User: What is the target, and where does the binder sit on it?

Target: MSISGSVPISGHEQGGQSLTLDTVADVDQLVALLSEPTTHTATLETSRAAIDAHVQDGRGYLLYSGDEVFGYSIGDETSPAVESEVGFPAGAGLPIEQFRKALVEFVATEGRLPTSVPWRDAADLPAQP

Starting binder: NSLEDAYRSFFEKAQARILKFVLRRMREGGATEEDIREAIEEHERIVREAPSMKEAIKQAMEWLRRTVKRFQ

Predicted complex (target, then binder):
């Protein structure tokens, strides 16, 4: 079973790259692509859920959007917010290897919430000034 | 441009996921059909009236937080 992914890329003729993710090697390709400065936030979709994945300054940020859970990764408390079109709160940035493992789990389980990282429900975020 | 088209597709899907989640949590919390109708209308207003796709997502996430808390 494969998962559909899309990666917005600045300067790309089609606006970005579409991926089909099935294997660990596919996830490794995605992580390498996201580590390039011209890439933006990728979205991986299944019938069950979507995960938005972003790499900035060597940290990986995740937003999981499922029926029962809608939440951000909990990572290094010193990690900055990402102010991109998607947006991620401060503290959501994971070490890259943990980010990778979560994406491998998401793909392998066909869209279940990765258990390899902690999550913060979006409803529990503080109001922004 | 083609990057903008990619982001517009993303934002439309993201808004649908936000709405679906909020409505599910509201129903689980005992929301009435009138509550559901009002929530759909408010979400539509946010998406229509926000000055940008980024601001629409931000406002929809703030709305999600408020609304889910009301029905916990």
């Amino acid at each position: 079973m494969s998962i559909s992914g899309s990666v917005p890329i600045s300067g790309h003729e089609q606006g970005g790259q579409s991926l089909t993710l099935d294997t660990v090697a596919d996830v490794d390709q995605l992580v390498a692509l996201l580590s390039e400065p011209t890439t933006h936030t990728a979205t991986l979709e299944t019938s069950r859920a979507a995960i938005d994945a972003h790499v900035q300054d060597g940290r990986g940020y995740l937003l999981y959007s499922g029926d029962e859970v809608f939440g951000y990764s909990i990572g290094d408390e010193t990690s900055p917010a990402v102010e991109s079109e998607v947006g991620f709160p401060a503290g959501a940035g994971l070490p890259i290897e943990q980010f990778r493992k979560a994406l491998v789990e998401f793909v392998a389980t066909e869209g279940r919430l990765p258990t390899s990282v902690p999550w913060r429900d979006a409803a529990d975020l503080p109001a922004q000034p | 441009n083609s990057l903008e088209d990619a982001y517009r597709s993303f934002f439309e899907k993201a808004q649908a996921r936000i709405l679906k989640f909020v409505l599910r949590r509201m129903r689980e919390g005992g929301a009435t059909e009138e509550d559901i109708r009002e929530a759909i209308e408010e979400h539509e207003r946010i998406v229509r009236e926000a000055p940008s796709m980024k601001e629409a997502i931000k406002q929809a996430m703030e709305w999600l937080r408020r609304t889910v808390k009301r029905f916990q």

Expert: The target is an Imm1 family immunity protein from Pseudonocardiaceae. Its site mixes nonpolar residues, including Pro8, Phe70 and Ala123, with acidic ones such as Glu45, Asp67 and Asp121. The 72-residue minibinder meets it mainly through helices 1 and 3. All structures and binding effects here are computed estimates that only experiments could confirm.

User: What is the expected effect of the binder mutation L64W?

Expert: It is expected to diminish binding. Leu64, in helix 3, rests against the target's Phe70, Ala122 and Ala123. With tryptophan, the binder docks differently and this position meets the target's Gly66 and Asp67, suggesting that the large ring does not fit the original spot.

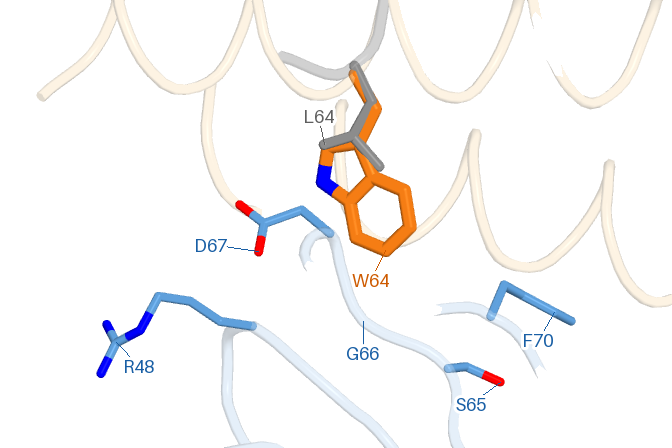
L64W near target Gly66, Asp67 and Phe70, with the old binder laid onto the new pose, the old side chain gray, the new one orange and target residues blue. The close-ups each come from a single predicted structure, whose polar contacts are dashed; the text follows the consensus of the predictions, so the two can differ.

User: Does the A6W variant bind more poorly or more strongly than the starting design?

Expert: Far more strongly, by prediction, and it becomes the running best. Ala6, in helix 1, only grazes the target's Gly15. Tryptophan spreads over target Ser6, Pro8 and Gly15 through Ser18, and hydrogen-bonds to the backbone of Gln14. Glycines leave the backbone accessible, which probably suits a broad, flat ring.

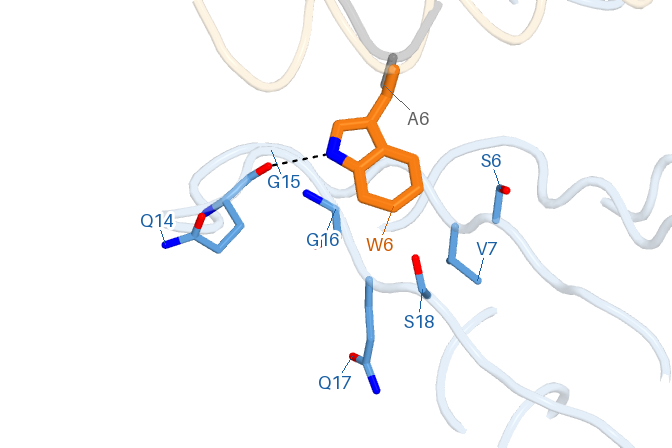
A6W beside target Ser6, Val7 and Gln14 through Ser18.

User: Would I18D+R65D help or hurt how the binder sticks?

Expert: It is predicted to hurt badly. Ile18 in helix 1 touches the target's Phe70, and Arg65 in helix 3 lies against its Ala123 and Ala127. The variant has no reliable placement, so its contacts are unknown. Extra negative charge may be unwelcome near an acidic site, but neither mutation can be blamed alone.

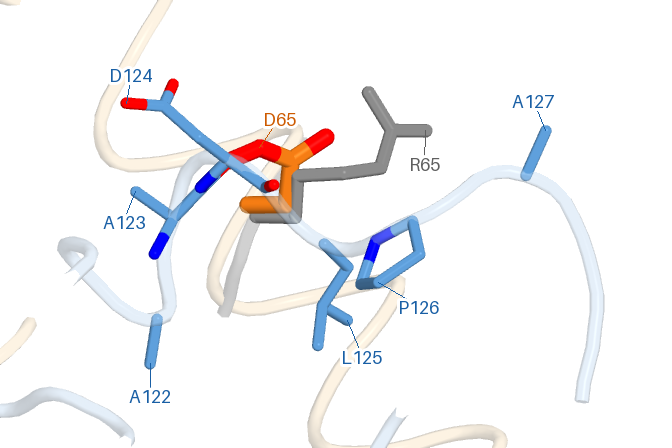
R65D with target Ala122 through Ala127.

User: Would the I18Q variant outcompete the running best?

Expert: No, it is predicted to lose by a wide margin. Glutamine still reaches the target's Phe70, while binder Lys13 and Lys54 lose their packing against target Glu45 and Glu85, respectively. These modest changes do not readily explain so large a drop.

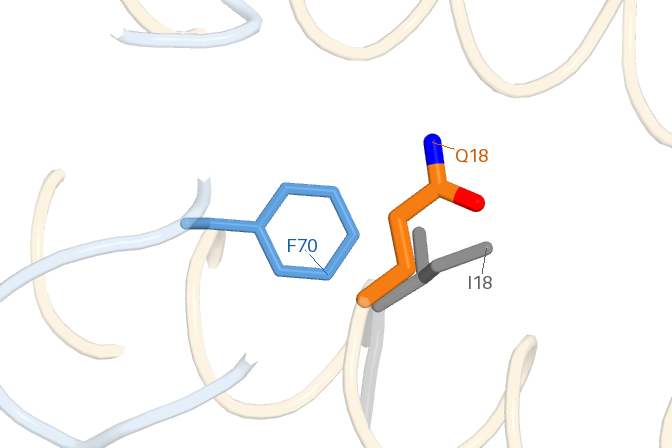
I18Q next to target Phe70.

User: What should F10N+Y21F's reverse at position 21, that is F10N+F21Y, do to binding?

Expert: The pair is expected to enhance binding, and joins A6W in the running best. Both sit in helix 1. Phe10 leans on target Val86, whereas Asn10 hydrogen-bonds to target Ser6, Thr43 and the backbone of Ser6 and Thr41. Tyr21 keeps phenylalanine's contact with target Phe70, trades Val69 for Ala123 and hydrogen-bonds to Asp121. Both new polar groups find partners, though this variant cannot separate their contributions.

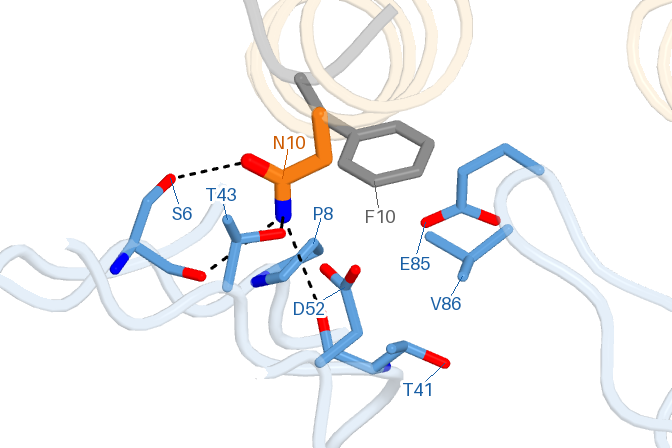
F10N among target Ser6, Thr41, Thr43 and Val86.

User: Is binding weaker or stronger with W6A in this design?

Expert: Weaker, according to the prediction, so Trp6 stays. Alanine retains only target Pro8 from the surface that tryptophan covers, and binder Asn10 loses its bond to the side chain of target Ser6. New contacts from binder Ser2 apparently do not compensate.

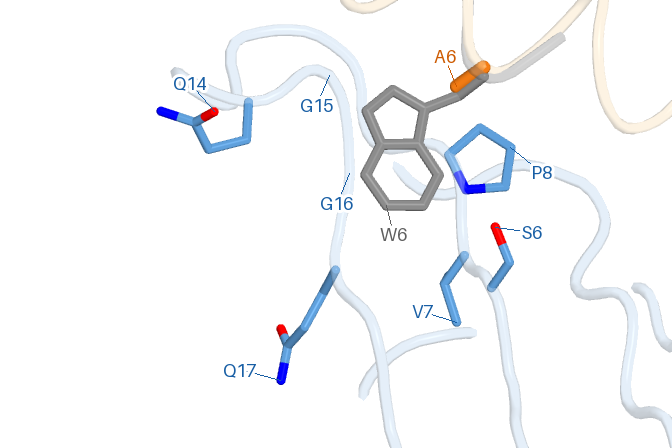
W6A with target Ser6, Pro8 and Gln14 through Gln17.

User: Would L3H+Y21K hurt or help?

Expert: It is predicted to hurt a great deal. Leu3, in helix 1, nestles against target Pro8, Ile9, Ser10 and Gly15, while histidine merely brushes Ser10. Lys21 reaches target Ser65 and Phe70 but lacks tyrosine's contacts with Ala123 and Asp121. The binder also shifts, rearranging the contacts of its Trp6. Either mutation could be responsible.

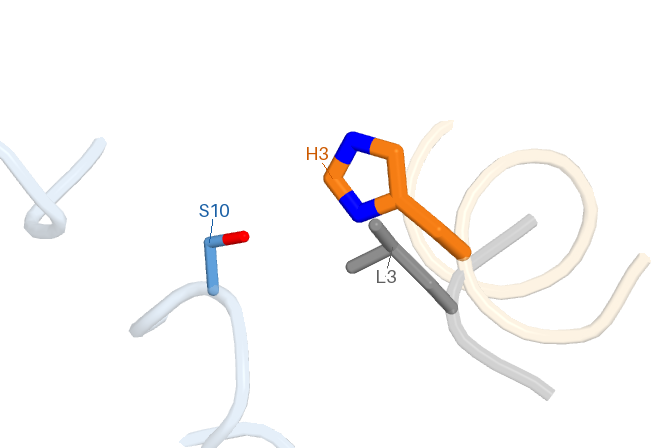
L3H near target Ser10, with the old binder laid onto the new pose.

User: Would Y21F win against the running best?

Expert: No, it is expected to lose. The ring still meets target Phe70, but the Asp121 hydrogen bond and the Ala123 contact disappear. Since only the hydroxyl is removed, that group appears to be useful in its own right.

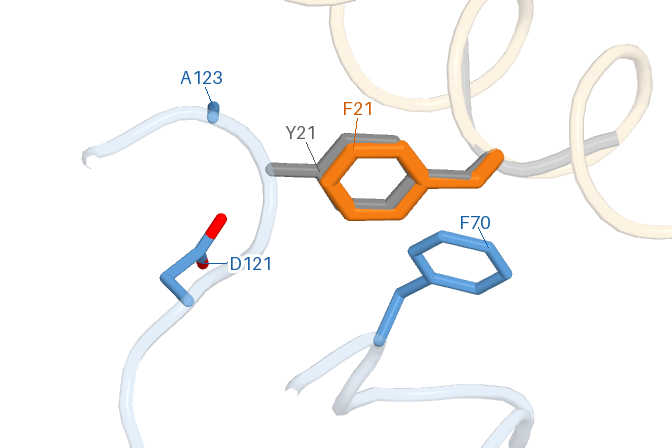
Y21F with target Phe70, Asp121 and Ala123.

User: What effect is expected from R65K?

Expert: Essentially none is predicted, so Arg65 stays. Both long, positive side chains lie along target Ala123 and Leu125. Lysine adds a hydrogen bond to the backbone of target Pro126, without evident benefit.

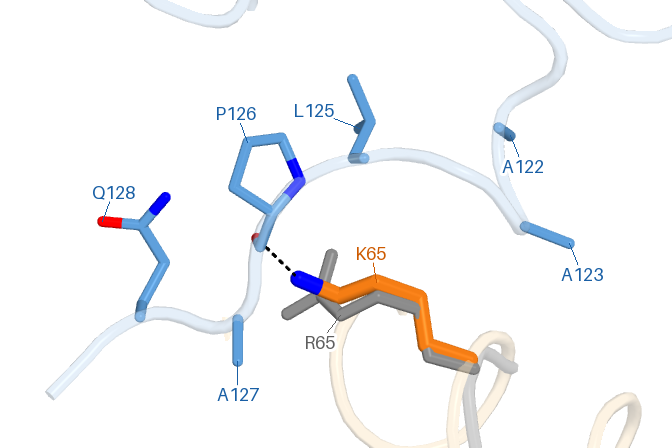
R65K beside target Ala123, Leu125 and Pro126.

User: Does the W6E variant bind more or less tightly than the running best?

Expert: Less tightly, as modelled. Glutamate hydrogen-bonds to target Ser6 and touches Pro8 and Gly15, but covers less than tryptophan does. Binder Asn10 also loses its bonds to that serine, so the new bond may simply come at their expense.

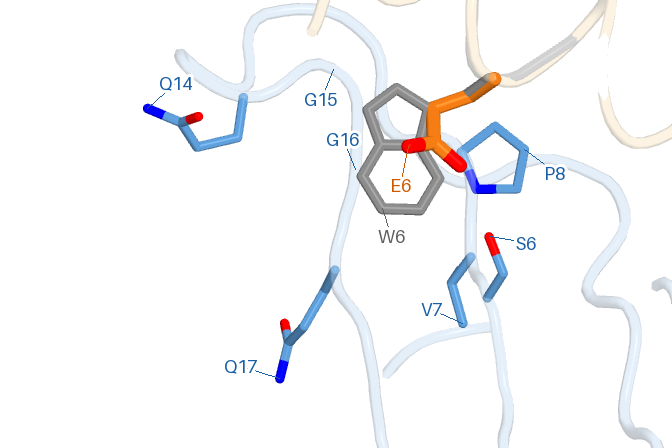
W6E near target Ser6, Pro8 and Gly15.

User: Would K20E change how well the binder sticks?

Expert: No real effect is predicted, and Lys20 is kept. This helix 1 lysine forms a salt bridge with target Asp67, while glutamate finds no lasting partner. The bridge seems dispensable, perhaps because water competes for both charges.

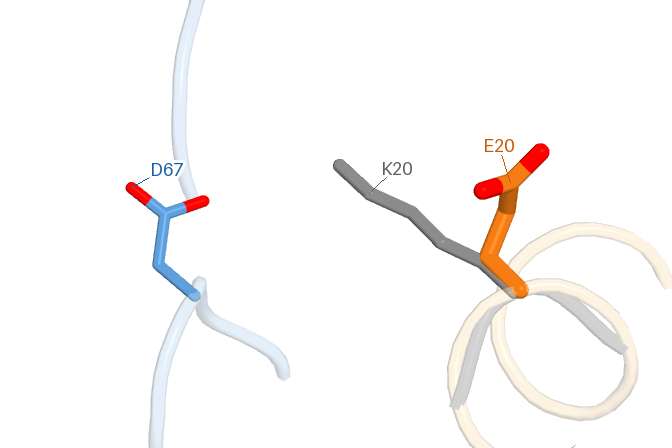
K20E with target Asp67.

User: Would the Y7L variant outcompete the running best?

Expert: Yes, it is predicted to, and Y7L is carried forward. Leucine, in helix 1, keeps tyrosine's contacts with target Pro8, His40 and Glu85 but gives up the hydrogen bond to His40. A smaller nonpolar side chain may fit more comfortably, though the contacts alone do not explain the gain.

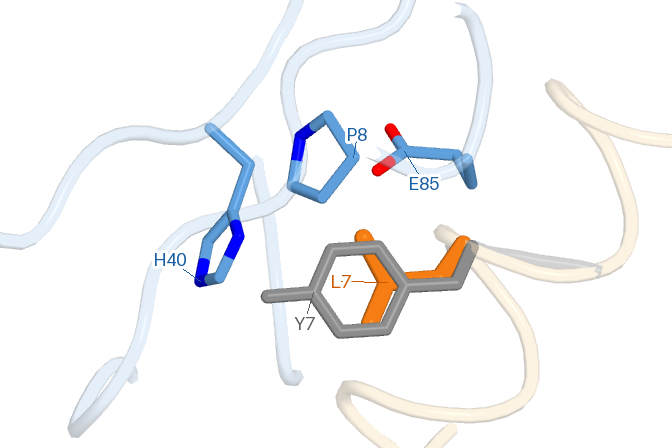
Y7L among target Pro8, His40 and Glu85.

User: How should I18E affect binding?

Expert: Binding is expected to stay about the same, so Ile18 remains. Glutamate still touches target Phe70. Elsewhere, a salt bridge forms between binder Lys54 and target Glu83 as the one between binder Lys20 and target Asp67 disappears. Given the I18Q result, the intervening mutations may have made this position more tolerant, but the contacts leave that open.

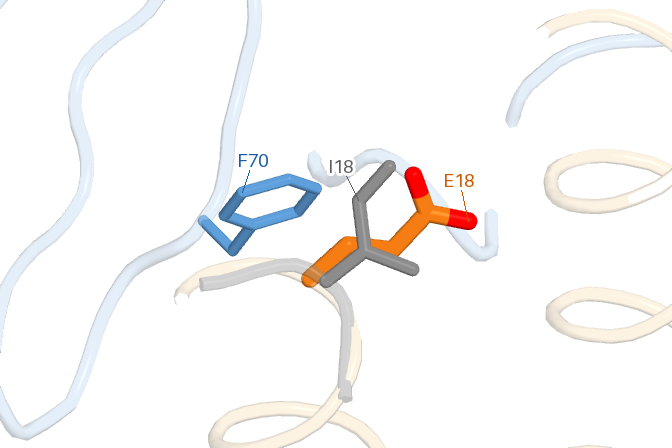
I18E next to target Phe70.

User: Does W6M make binding poorer or stronger?

Expert: Neither: predicted binding is comparable, and Trp6 stays. Methionine lies against target Val7, Pro8, Gly15 and Gly16, without tryptophan's reach to Gln17 and Ser18 or its bond to Gln14. This design seems to tolerate the smaller footprint.

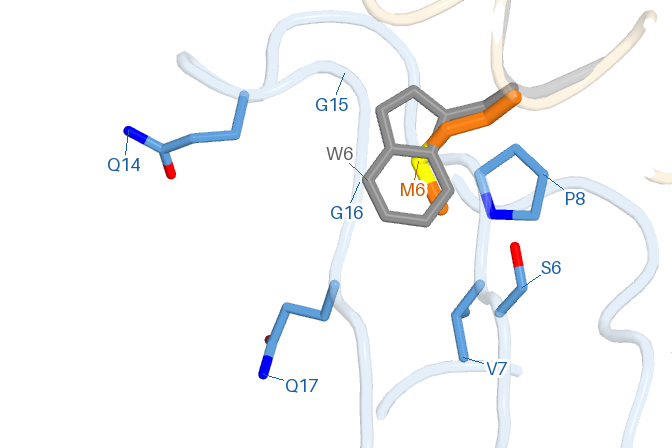
W6M with target Val7, Pro8, Gly15 and Gly16.

User: With Leu7 in place, would W6A help or hurt?

Expert: Little change is predicted this time, and the running best stands. Alanine again keeps only target Pro8, while binder Ser2 picks up target Gln14 and Gly15. Ser2 also gains contacts in the earlier W6A variant, so that is an incomplete explanation. Tryptophan's value apparently depends on its neighbor at position 7.

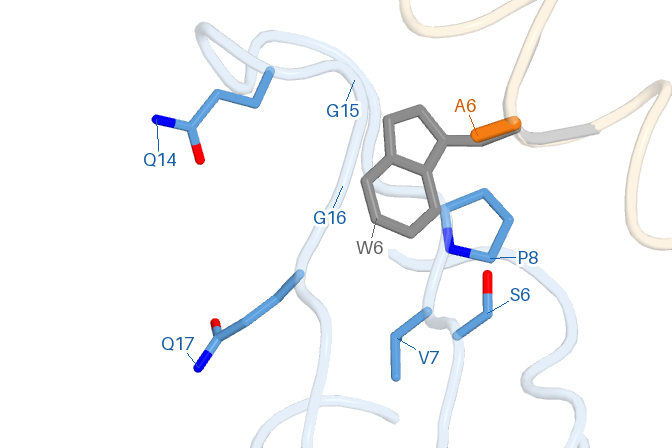
W6A beside target Pro8, Gln14 and Gly15.

User: Would S2A+L7Y beat the running best?

Expert: No, it is expected to lose. Position 2, in a loop, only skims target Gln14 and Gly15 with either side chain. Tyr7 keeps leucine's partners and restores the hydrogen bond to target His40. The loss agrees with the earlier preference for leucine, although S2A may contribute.

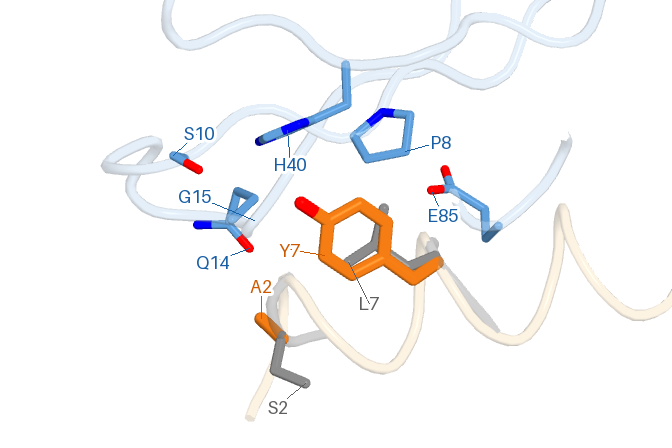
S2A+L7Y with target Pro8, Gln14, Gly15, His40 and Glu85.

User: What is the expected effect of Y21L?

Expert: It is expected to weaken binding, so Tyr21 stays. Leucine touches target Phe70 but, like phenylalanine, misses Ala123 and cannot hydrogen-bond to Asp121. Nonpolar contact alone seems not to replace tyrosine here.

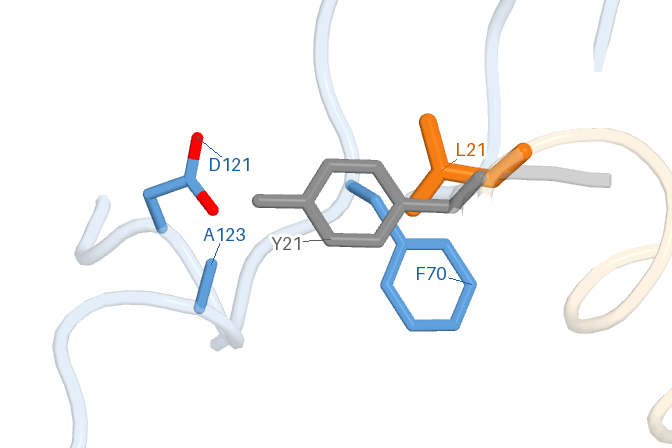
Y21L near target Phe70, Asp121 and Ala123.

User: Which design is best overall?

Expert: The one carrying A6W+Y7L+F10N+F21Y. It is predicted to bind far better than the start, with a confidently modelled interface.

Final binder: NSLEDWLRSNFEKAQARILKYVLRRMREGGATEEDIREAIEEHERIVREAPSMKEAIKQAMEWLRRTVKRFQ

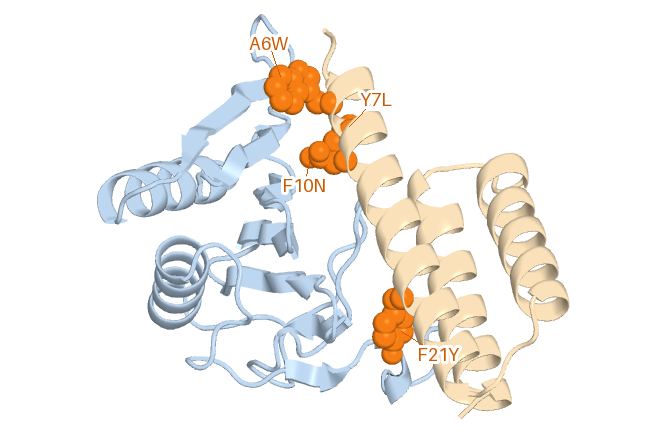
The final complex, with the target pale blue, the binder pale orange and side chains that differ from the start as orange spheres.

User: What does this target want from a binder?

Expert: The predictions favor a helix 1 that combines nonpolar packing with well-placed hydrogen bonds. Tyr21 offers a ring to target Phe70 and a hydroxyl to Asp121. Leucine is preferred to tyrosine at position 7, against target Pro8 and His40. Trp6 covers the target's surface around Gly15, although methionine or alanine does about as well once Leu7 is present. Nonpolar Leu3 and polar Asn10 look well matched, but neither is changed alone. In helix 3, the predictions favor leucine at 64 and accept arginine or lysine at 65.

They disfavor tryptophan at 64, losing the hydroxyl at 21, and the pairs I18D+R65D and L3H+Y21K. Glutamate at 6 and glutamine at 18 also fare poorly where tried, though glutamate at 18 or 20 is tolerated. An extra hydrogen bond or salt bridge does not by itself promise stronger predicted binding.